Scientist: A phenylalanine on a target helix sits amid this site, beside a proline-rich loop. The target is a Bacillaceae response regulator transcription factor, with this sequence: MTCHPTITAGNLHLIEEARTHEEKLYVTLQVYMNSFPVKNAYLFRYSHLGYLGEGIISIKHGSLVHIRDIRDDIRSLSPIYSAIYEKKAKYCSGIEYFKQITSRYVSPPHVNSFIVVPITFYSVTIGYICTDEFEENLHVDNQLLVNFTEFGQAVGKILQKSLGPEENELLSPRELEVVRRVSWGESTKEMADAMNISEATIHQYVKSVMKKLKVQNRAHAVAELFRRGLLT

The 78-residue minibinder starts as: MFEEIIERFKAKATKDMSEKEFMELVISVLQNYMIERNGGHIGIPKEGDFRFTNDEIDYLHDRMRAYYERLLRLRRAQ

The predicted pose of the binder on its target:
């Protein structure tokens, strides 16, 4: 695997030791670019409530650039939407690349593809990294995409507070489990027994989910989470 | 504009190009045309800048592929 670097515990340590959220995000991109044969990286926050990808920072030509002016409804960005929903890195090239990019950015003529790397915490995508310039010796294959995916998984826990949506938008692991069990048809009593918690606590989780999703009932909550890729 | 773009592609296309090199040339020709049409600008488009529609992209791609496929048939016939 000469072209497929992996993350080491030492590299993650650099991210964990950063003292501010802003530093954590910057160090994450530095670790990313040191771990993979890529020439740039663009970091985005993802808000599942609005299907919104929001630019934060990029590293291009060795320089940090703020990219807050990039805001995308990712439903119109098929490779990014797929990466977020499937929680797997995706590669976009050829004519599809050109169609996806030309409405937002005029790239140098030699740029003809990109990779999107979802940053995931448990079953929730909280952000993503895009790269569209690579070292010339890089060959994109399934193993490299797996390695990118694993990077996003590894940093997701570290970055949850730095990238995560507003607290009222992020479902806790318990909240997500409750709604998944609702989608399976479990009663409140069944869920309480399965999760070893009270029925009152189940009701509180359901109420919290409906408030966070701004929906009126359990069926709408389930449907909305499937639509946003938070349930599979 | 379409004929100009297609002639730029034909001028650089060869029968020895791989599928990868073909697609790289297609994108390069389209990118160079947009950059020239917009006064050399690279980056986030300015208001009023020229951009291809998806239909225009598909049309040009299909025309360029048809030419490339003819080149491949001529190579195989040799």
């Amino acid at each position: 695997m000469t072209c497929h670097p992996t993350i080491t515990a030492g590299n993650l340590h650099l991210i964990e030791e950063a003292r501010t959220h802003e530093e954590k995000l910057y160090v994450t991109l530095q670790v990313y670019m040191n771990s993979f044969p890529v020439k740039n990286a663009y970091l985005f926050r993802y808000s599942h409530l609005g299907y919104l990808g929001e630019g934060i920072i990029s590293i291009k030509h060795g320089s940090l650039v703020h990219i807050r002016d990039i805001r995308d409804d990712i439903r119109s960005l098929s490779p990014i939407y797929s990466a977020i929903y499937e929680k797997k890195a995706k590669y976009c090239s050829g004519i599809e690349y050109f169609k996806q990019i030309t409405s937002r950015y005029v790239s140098p003529p030699h740029v003809n593809s990109f990779i999107v790397v979802p940053i995931t915490f448990y079953s929730v995508t909280i952000g993503y990294i895009c790269t569209d310039e690579f070292e010339e010796n890089l060959h994109v294959d399934n193993q490299l995409l797996v390695n990118f995916t694993e990077f996003g998984q590894a940093v997701g826990k570290i970055l949850q507070k730095s990238l995560g949506p507003e607290e009222n938008e992020l479902l806790s692991p318990r909240e997500l489990e409750v709604v998944r069990r609702v989608s399976w048809g479990e009663s409140t009593k069944e869920m309480a027994d399965a999760m070893n918690i009270s029925e009152a606590t189940i009701h509180q989780y359901v109420k919290s989910v409906m408030k966070k999703l701004k929906v009126q009932n359990r069926a709408h909550a389930v449907a909305e989470l499937f639509r946003r890729g938070l349930l599979t | 504009m379409f004929e100009e773009i297609i002639e730029r592609f034909k001028a650089k296309a060869t029968k020895d190009m791989s599928e990868k090199e073909f697609m790289e040339l297609v994108i390069s020709v389209l990118q160079n045309y947009m950059i020239e049409r917009n006064g050399g600008h690279i980056g986030i488009p300015k208001e009023g800048d020229f951009r291809f529609t998806n239909d225009e992209i598909d049309y040009l791609h299909d025309r360029m592929r048809a030419y490339y496929e003819r080149l491949l048939r001529l190579r195989r016939a040799q």

Colleague: That phenylalanine is the target's F98, which the binder's second and third helices meet while their connecting loop follows target residues R104 to P108. All structures and outcomes here are predicted, not measured.

Scientist: The first trial mutates the binder's D to E at position 58, in helix 3. What happens?

Colleague: It ties with the parent sequence in silico. Either acid forms a salt bridge with target K99, so the extra length seems immaterial. D58 stays.

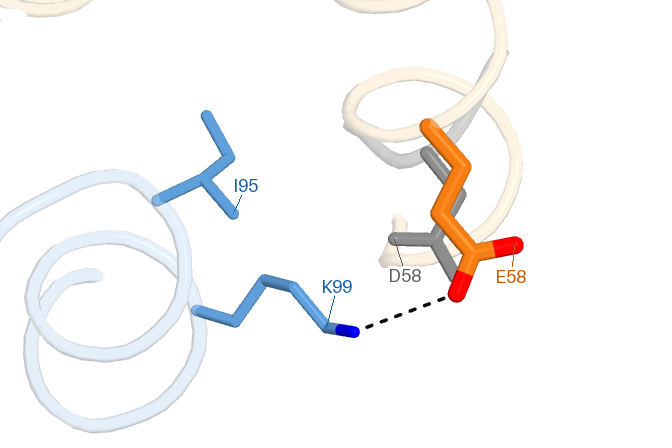
D to E at position 58 near target I95 and K99, with the old side chain gray, the new orange and target residues blue. Only one of the repeated predictions is pictured each time, with dashes for its possible hydrogen bonds; the text follows the consensus of the predictions, so the two can differ.

Scientist: What about I to Y at position 35, in helix 2, with I to Y at position 44, in the loop?

Colleague: The pair performs about the same in silico and is dropped. Y44 still touches target Y105, reaches I70, and hydrogen-bonds to D72 and the R71 backbone. Y35, however, gives up isoleucine's packing against target V106 and P109. Gain and loss may cancel.

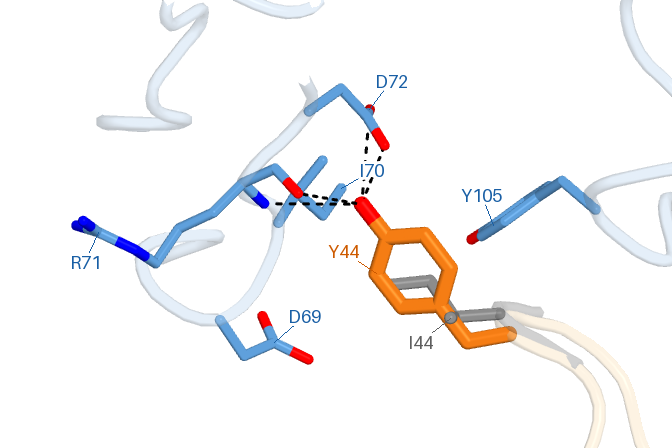
I to Y at position 44, with target I70, R71, D72 and Y105.

Scientist: And I to R at position 42, in the loop?

Colleague: That underperforms in silico. Isoleucine rests on target P108, whereas arginine only grazes V106. Binder I27 shifts from G94 to F98, and Q31 and N32 lose P109. A compact hydrophobic group probably suits the proline ring better.

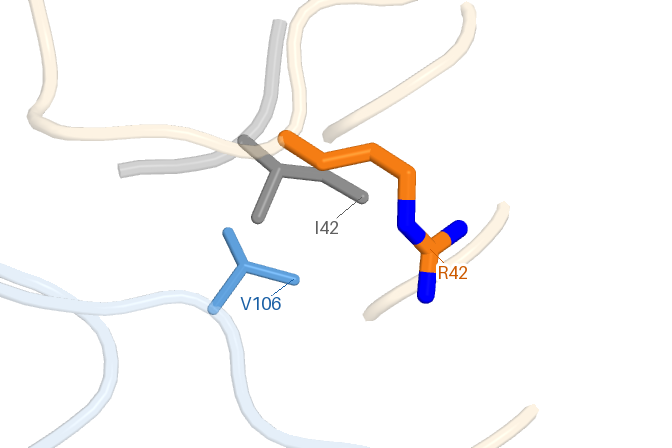
I to R at position 42, beside target V106.

Scientist: Next door, how does G to V at position 43 fare?

Colleague: It underperforms the parent sequence in silico. Glycine's backbone hydrogen-bonds to that of target V106, while the valine variant has no reliable placement. A branched side chain may crowd this close approach.

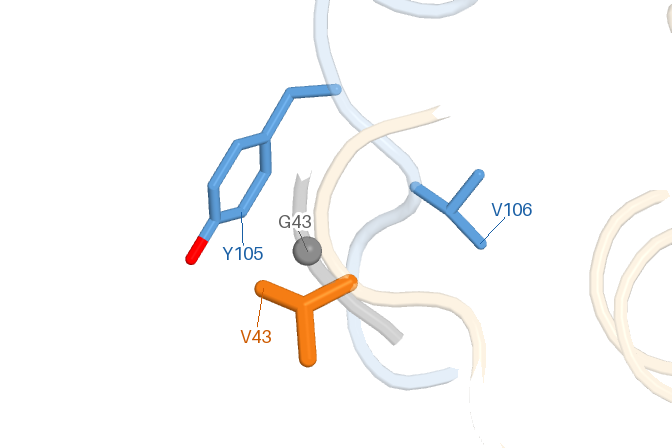
G to V at position 43, with target Y105 and V106.

Scientist: Take Q to D at position 31, in helix 2, with I to V at position 44.

Colleague: In silico, that underperforms badly. Binder Q31 lies against target F98, S107 and P109, and I44 against Y105; with both shortened, the binding mode becomes uncertain. Lost reach or a charge near nonpolar rings could be responsible, but neither mutation is isolated.

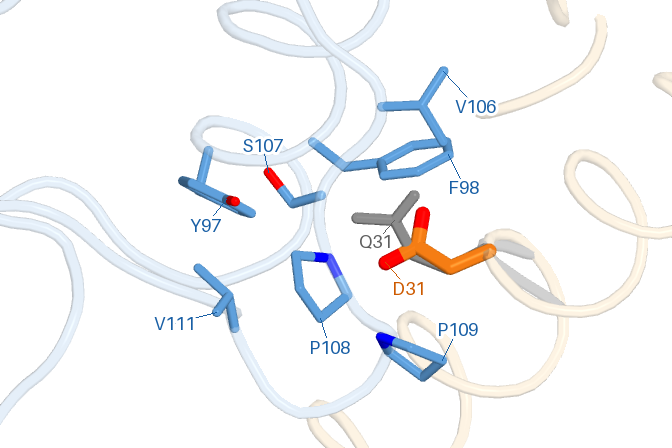
Q to D at position 31, with target F98, S107 and P109.

Scientist: What does I to Y at position 57, in helix 3, do?

Colleague: It underperforms by a wide margin in silico. Isoleucine nestles among target I95, F98 and K99, and with tyrosine no trustworthy complex emerges. The ring is probably too bulky there.

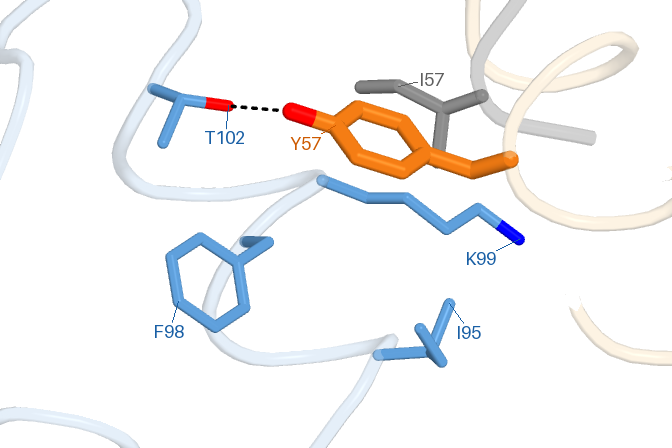
I to Y at position 57, among target I95, F98, K99 and T102.

Scientist: Back in the loop, what of G to Y at position 43?

Colleague: This variant underperforms in silico too. Glycine's backbone pairing with target V106 again gives way to an uncertain pose. Valine and tyrosine differ greatly, which suggests the position needs glycine's smallness or flexibility.

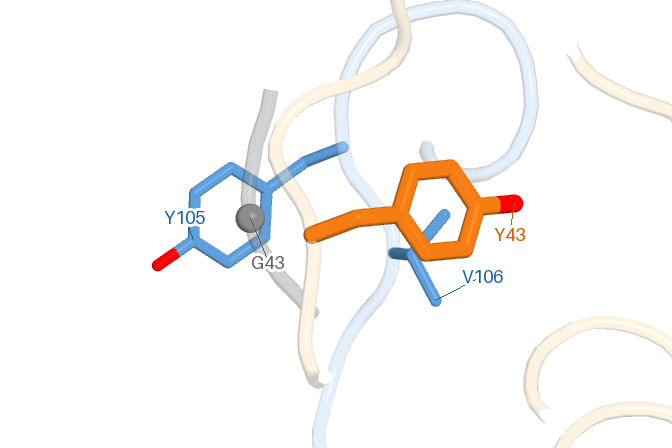
G to Y at position 43, with target Y105 and V106.

Scientist: Suppose we combine E to D at position 24, in helix 2, with H to R at position 41, in the loop.

Colleague: The result is level in silico, so the starting design remains the parent sequence. D24 hydrogen-bonds to target N112, which glutamate only brushes, and position 41 skims V106 either way. An added hydrogen bond need not bring a gain.

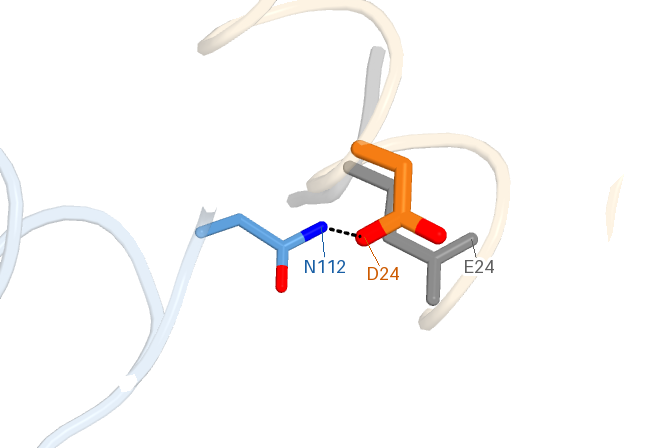
E to D at position 24, beside target N112.

Scientist: And E to S at position 24 with L to M at position 30, both in helix 2?

Colleague: Together they outperform in silico and become the parent sequence. S24 hydrogen-bonds to target N112, and M30 covers F98 as leucine did. Binder I27 now also meets F98, and Q31 hydrogen-bonds to the target's S107 backbone. Flexible methionine may let the helix settle, though the credit belongs to the pair.

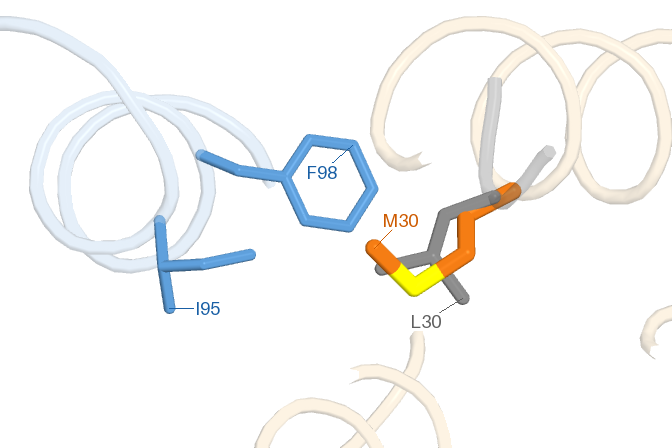
L to M at position 30, with target I95 and F98.

Scientist: How about H to V at position 41 with G to F at position 43?

Colleague: They underperform severely in silico. H41 has little contact with target V106, while G43 pairs with its backbone; the variant finds no dependable pose. Losing glycine is the likelier cause, given the earlier trials, but V41 may contribute.

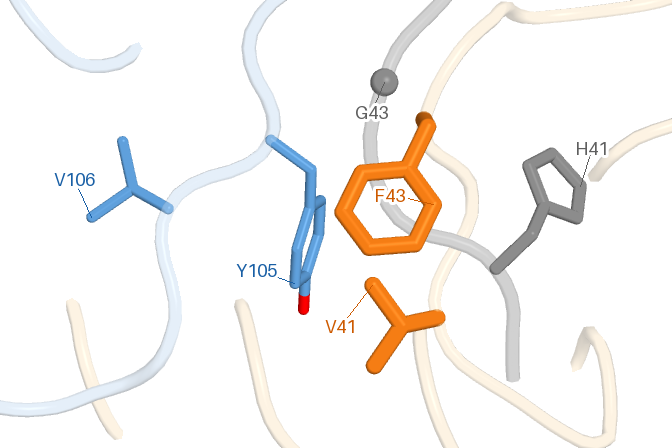
H to V at position 41 and G to F at position 43, with target Y105 and V106.

Scientist: Further along the loop, what comes of P to L at position 45?

Colleague: Leucine outperforms proline in silico and joins the parent sequence. In the previous design, proline rests against target R104. Leucine spreads over R104, Y105 and V106 and forms a backbone hydrogen bond with R104, while binder M34 regains contact with V106. Proline lacks a backbone NH, so supplying one plausibly helps alongside the broader packing.

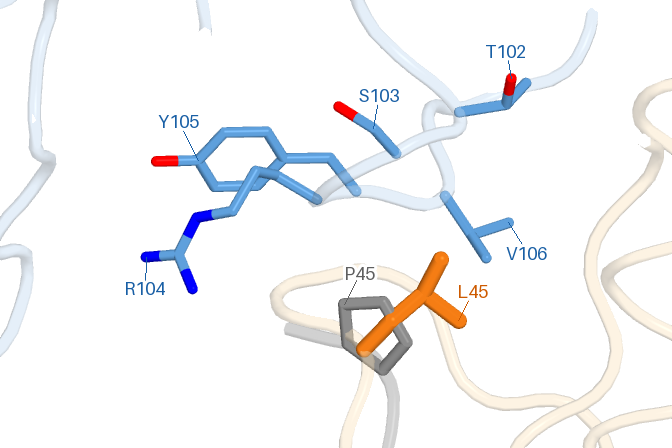
P to L at position 45, with target R104, Y105 and V106.

Scientist: In helix 2, consider Q to N at position 31 with M to Q at position 34.

Colleague: That combination underperforms in silico. N31 keeps target F98 but loses P109 and S107, hydrogen bond included. Q34 keeps V106 and hydrogen-bonds to T102, yet abandons methionine's contact with F98. Binder R51 also meets S103, but these gains apparently fail to repay the losses.

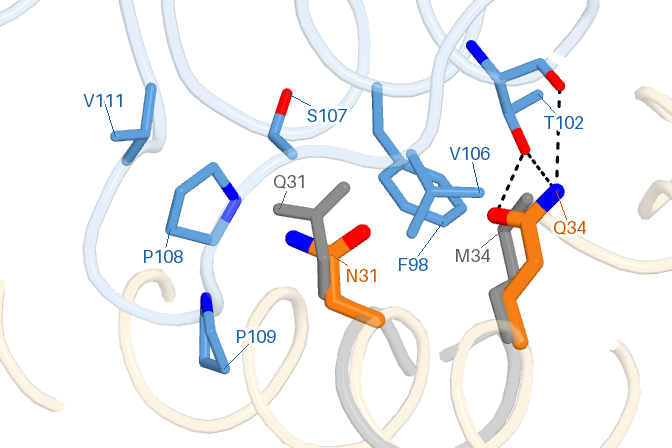
Q to N at position 31 and M to Q at position 34, with target F98, T102, V106, S107 and P109.

Scientist: What about V to Y at position 26, in helix 2, with L to Y at position 45?

Colleague: The tyrosines underperform in silico. Y26 leans on target I95, which valine scarcely reaches. Y45 adds T102 packing and hydrogen-bonds to the T102 and Y105 backbones, but loses the R104 backbone bond. Binder I27, M34 and F52 lose G94, V106 and F98 respectively, so the added bulk may displace the binder.

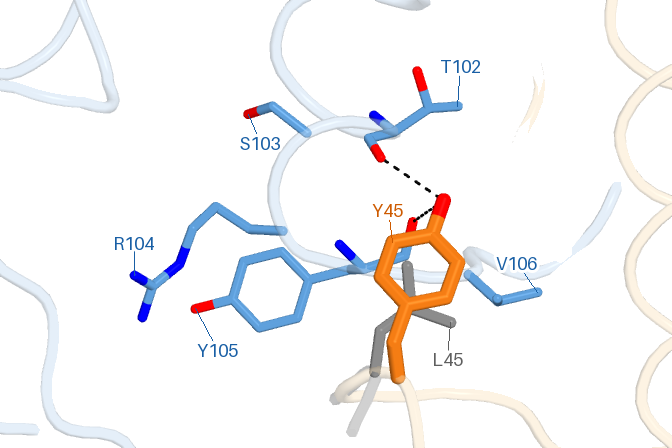
L to Y at position 45, with target T102, R104, Y105 and V106.

Scientist: Does S to E at position 28, in helix 2, change anything?

Colleague: Performance holds steady in silico. Both residues merely brush target P109, suggesting a peripheral position. S28 stays.

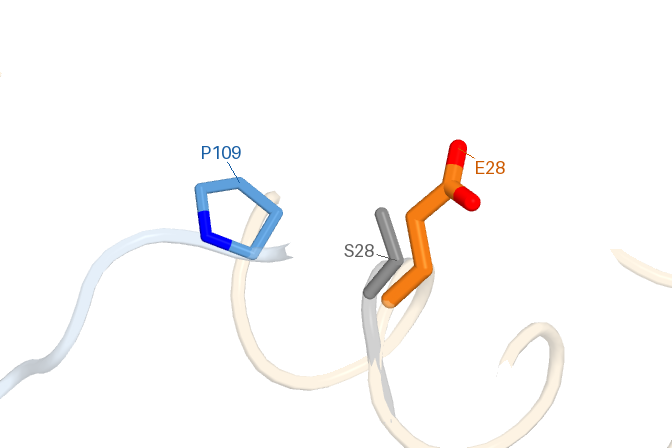
S to E at position 28, near target P109.

Scientist: And N to L at position 54, in helix 3?

Colleague: It matches the parent sequence in silico and is not kept. Either side chain lies against target K99. Binder I44 picks up I70 and R51 picks up S103; the contacts leave the tie unexplained.

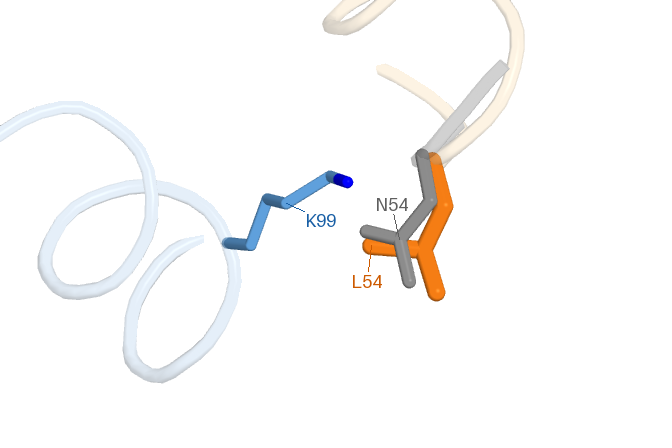
N to L at position 54, beside target K99.

Scientist: How does M to E at position 23 with Q to L at position 31, both in helix 2, turn out?

Colleague: It underperforms heavily in silico. Methionine covers target G94 and I95, which glutamate hardly reaches. L31 preserves glutamine's packing but cannot hydrogen-bond to the S107 backbone. Binder I42 loses S107, while R51 gains S103. A charge beside a nonpolar patch and the missing bond could each hurt.

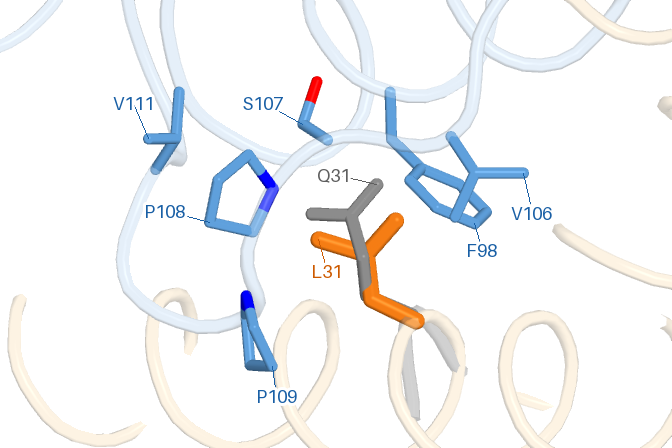
Q to L at position 31, with target F98, S107 and P109.

Scientist: Which design is best overall?

Colleague: The one carrying S24, M30 and L45. It far outperforms the start in silico, with a confidently predicted interface: MFEEIIERFKAKATKDMSEKEFMSLVISVMQNYMIERNGGHIGILKEGDFRFTNDEIDYLHDRMRAYYERLLRLRRAQ

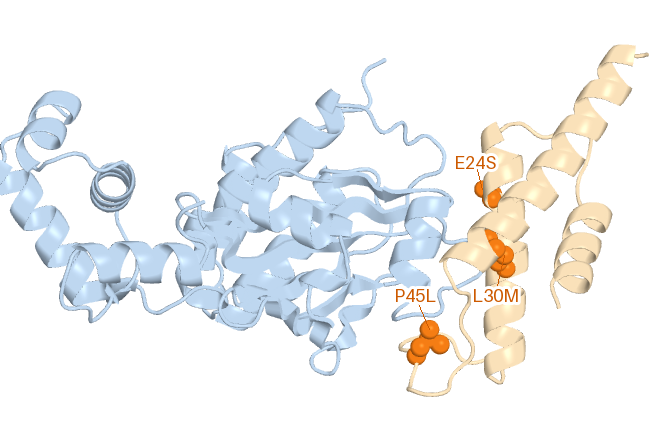
The final complex, target pale blue and binder pale orange, with side chains that differ from the start as orange spheres.

Scientist: So what does this target want from a binder?

Colleague: The predictions favor hydrophobic cover over target G94, I95 and F98, supplied by binder M23, I27, M30, M34, F52 and I57. Along the target loop, they favor I42 on P108, plus G43 and L45 pairing backbones with V106 and R104. Binder Q31 combines packing with a hydrogen bond to S107, although its replacements all come with other mutations. At the edges, S24 bonds to target N112, and either acid at 58 pairs with K99.

The predictions argue against replacing G43, arginine at 42 and tyrosine at 57. More tentatively, they disfavor polar replacements at 23 and 34, a shortened or nonpolar 31, and added bulk that gains contacts at the expense of existing packing.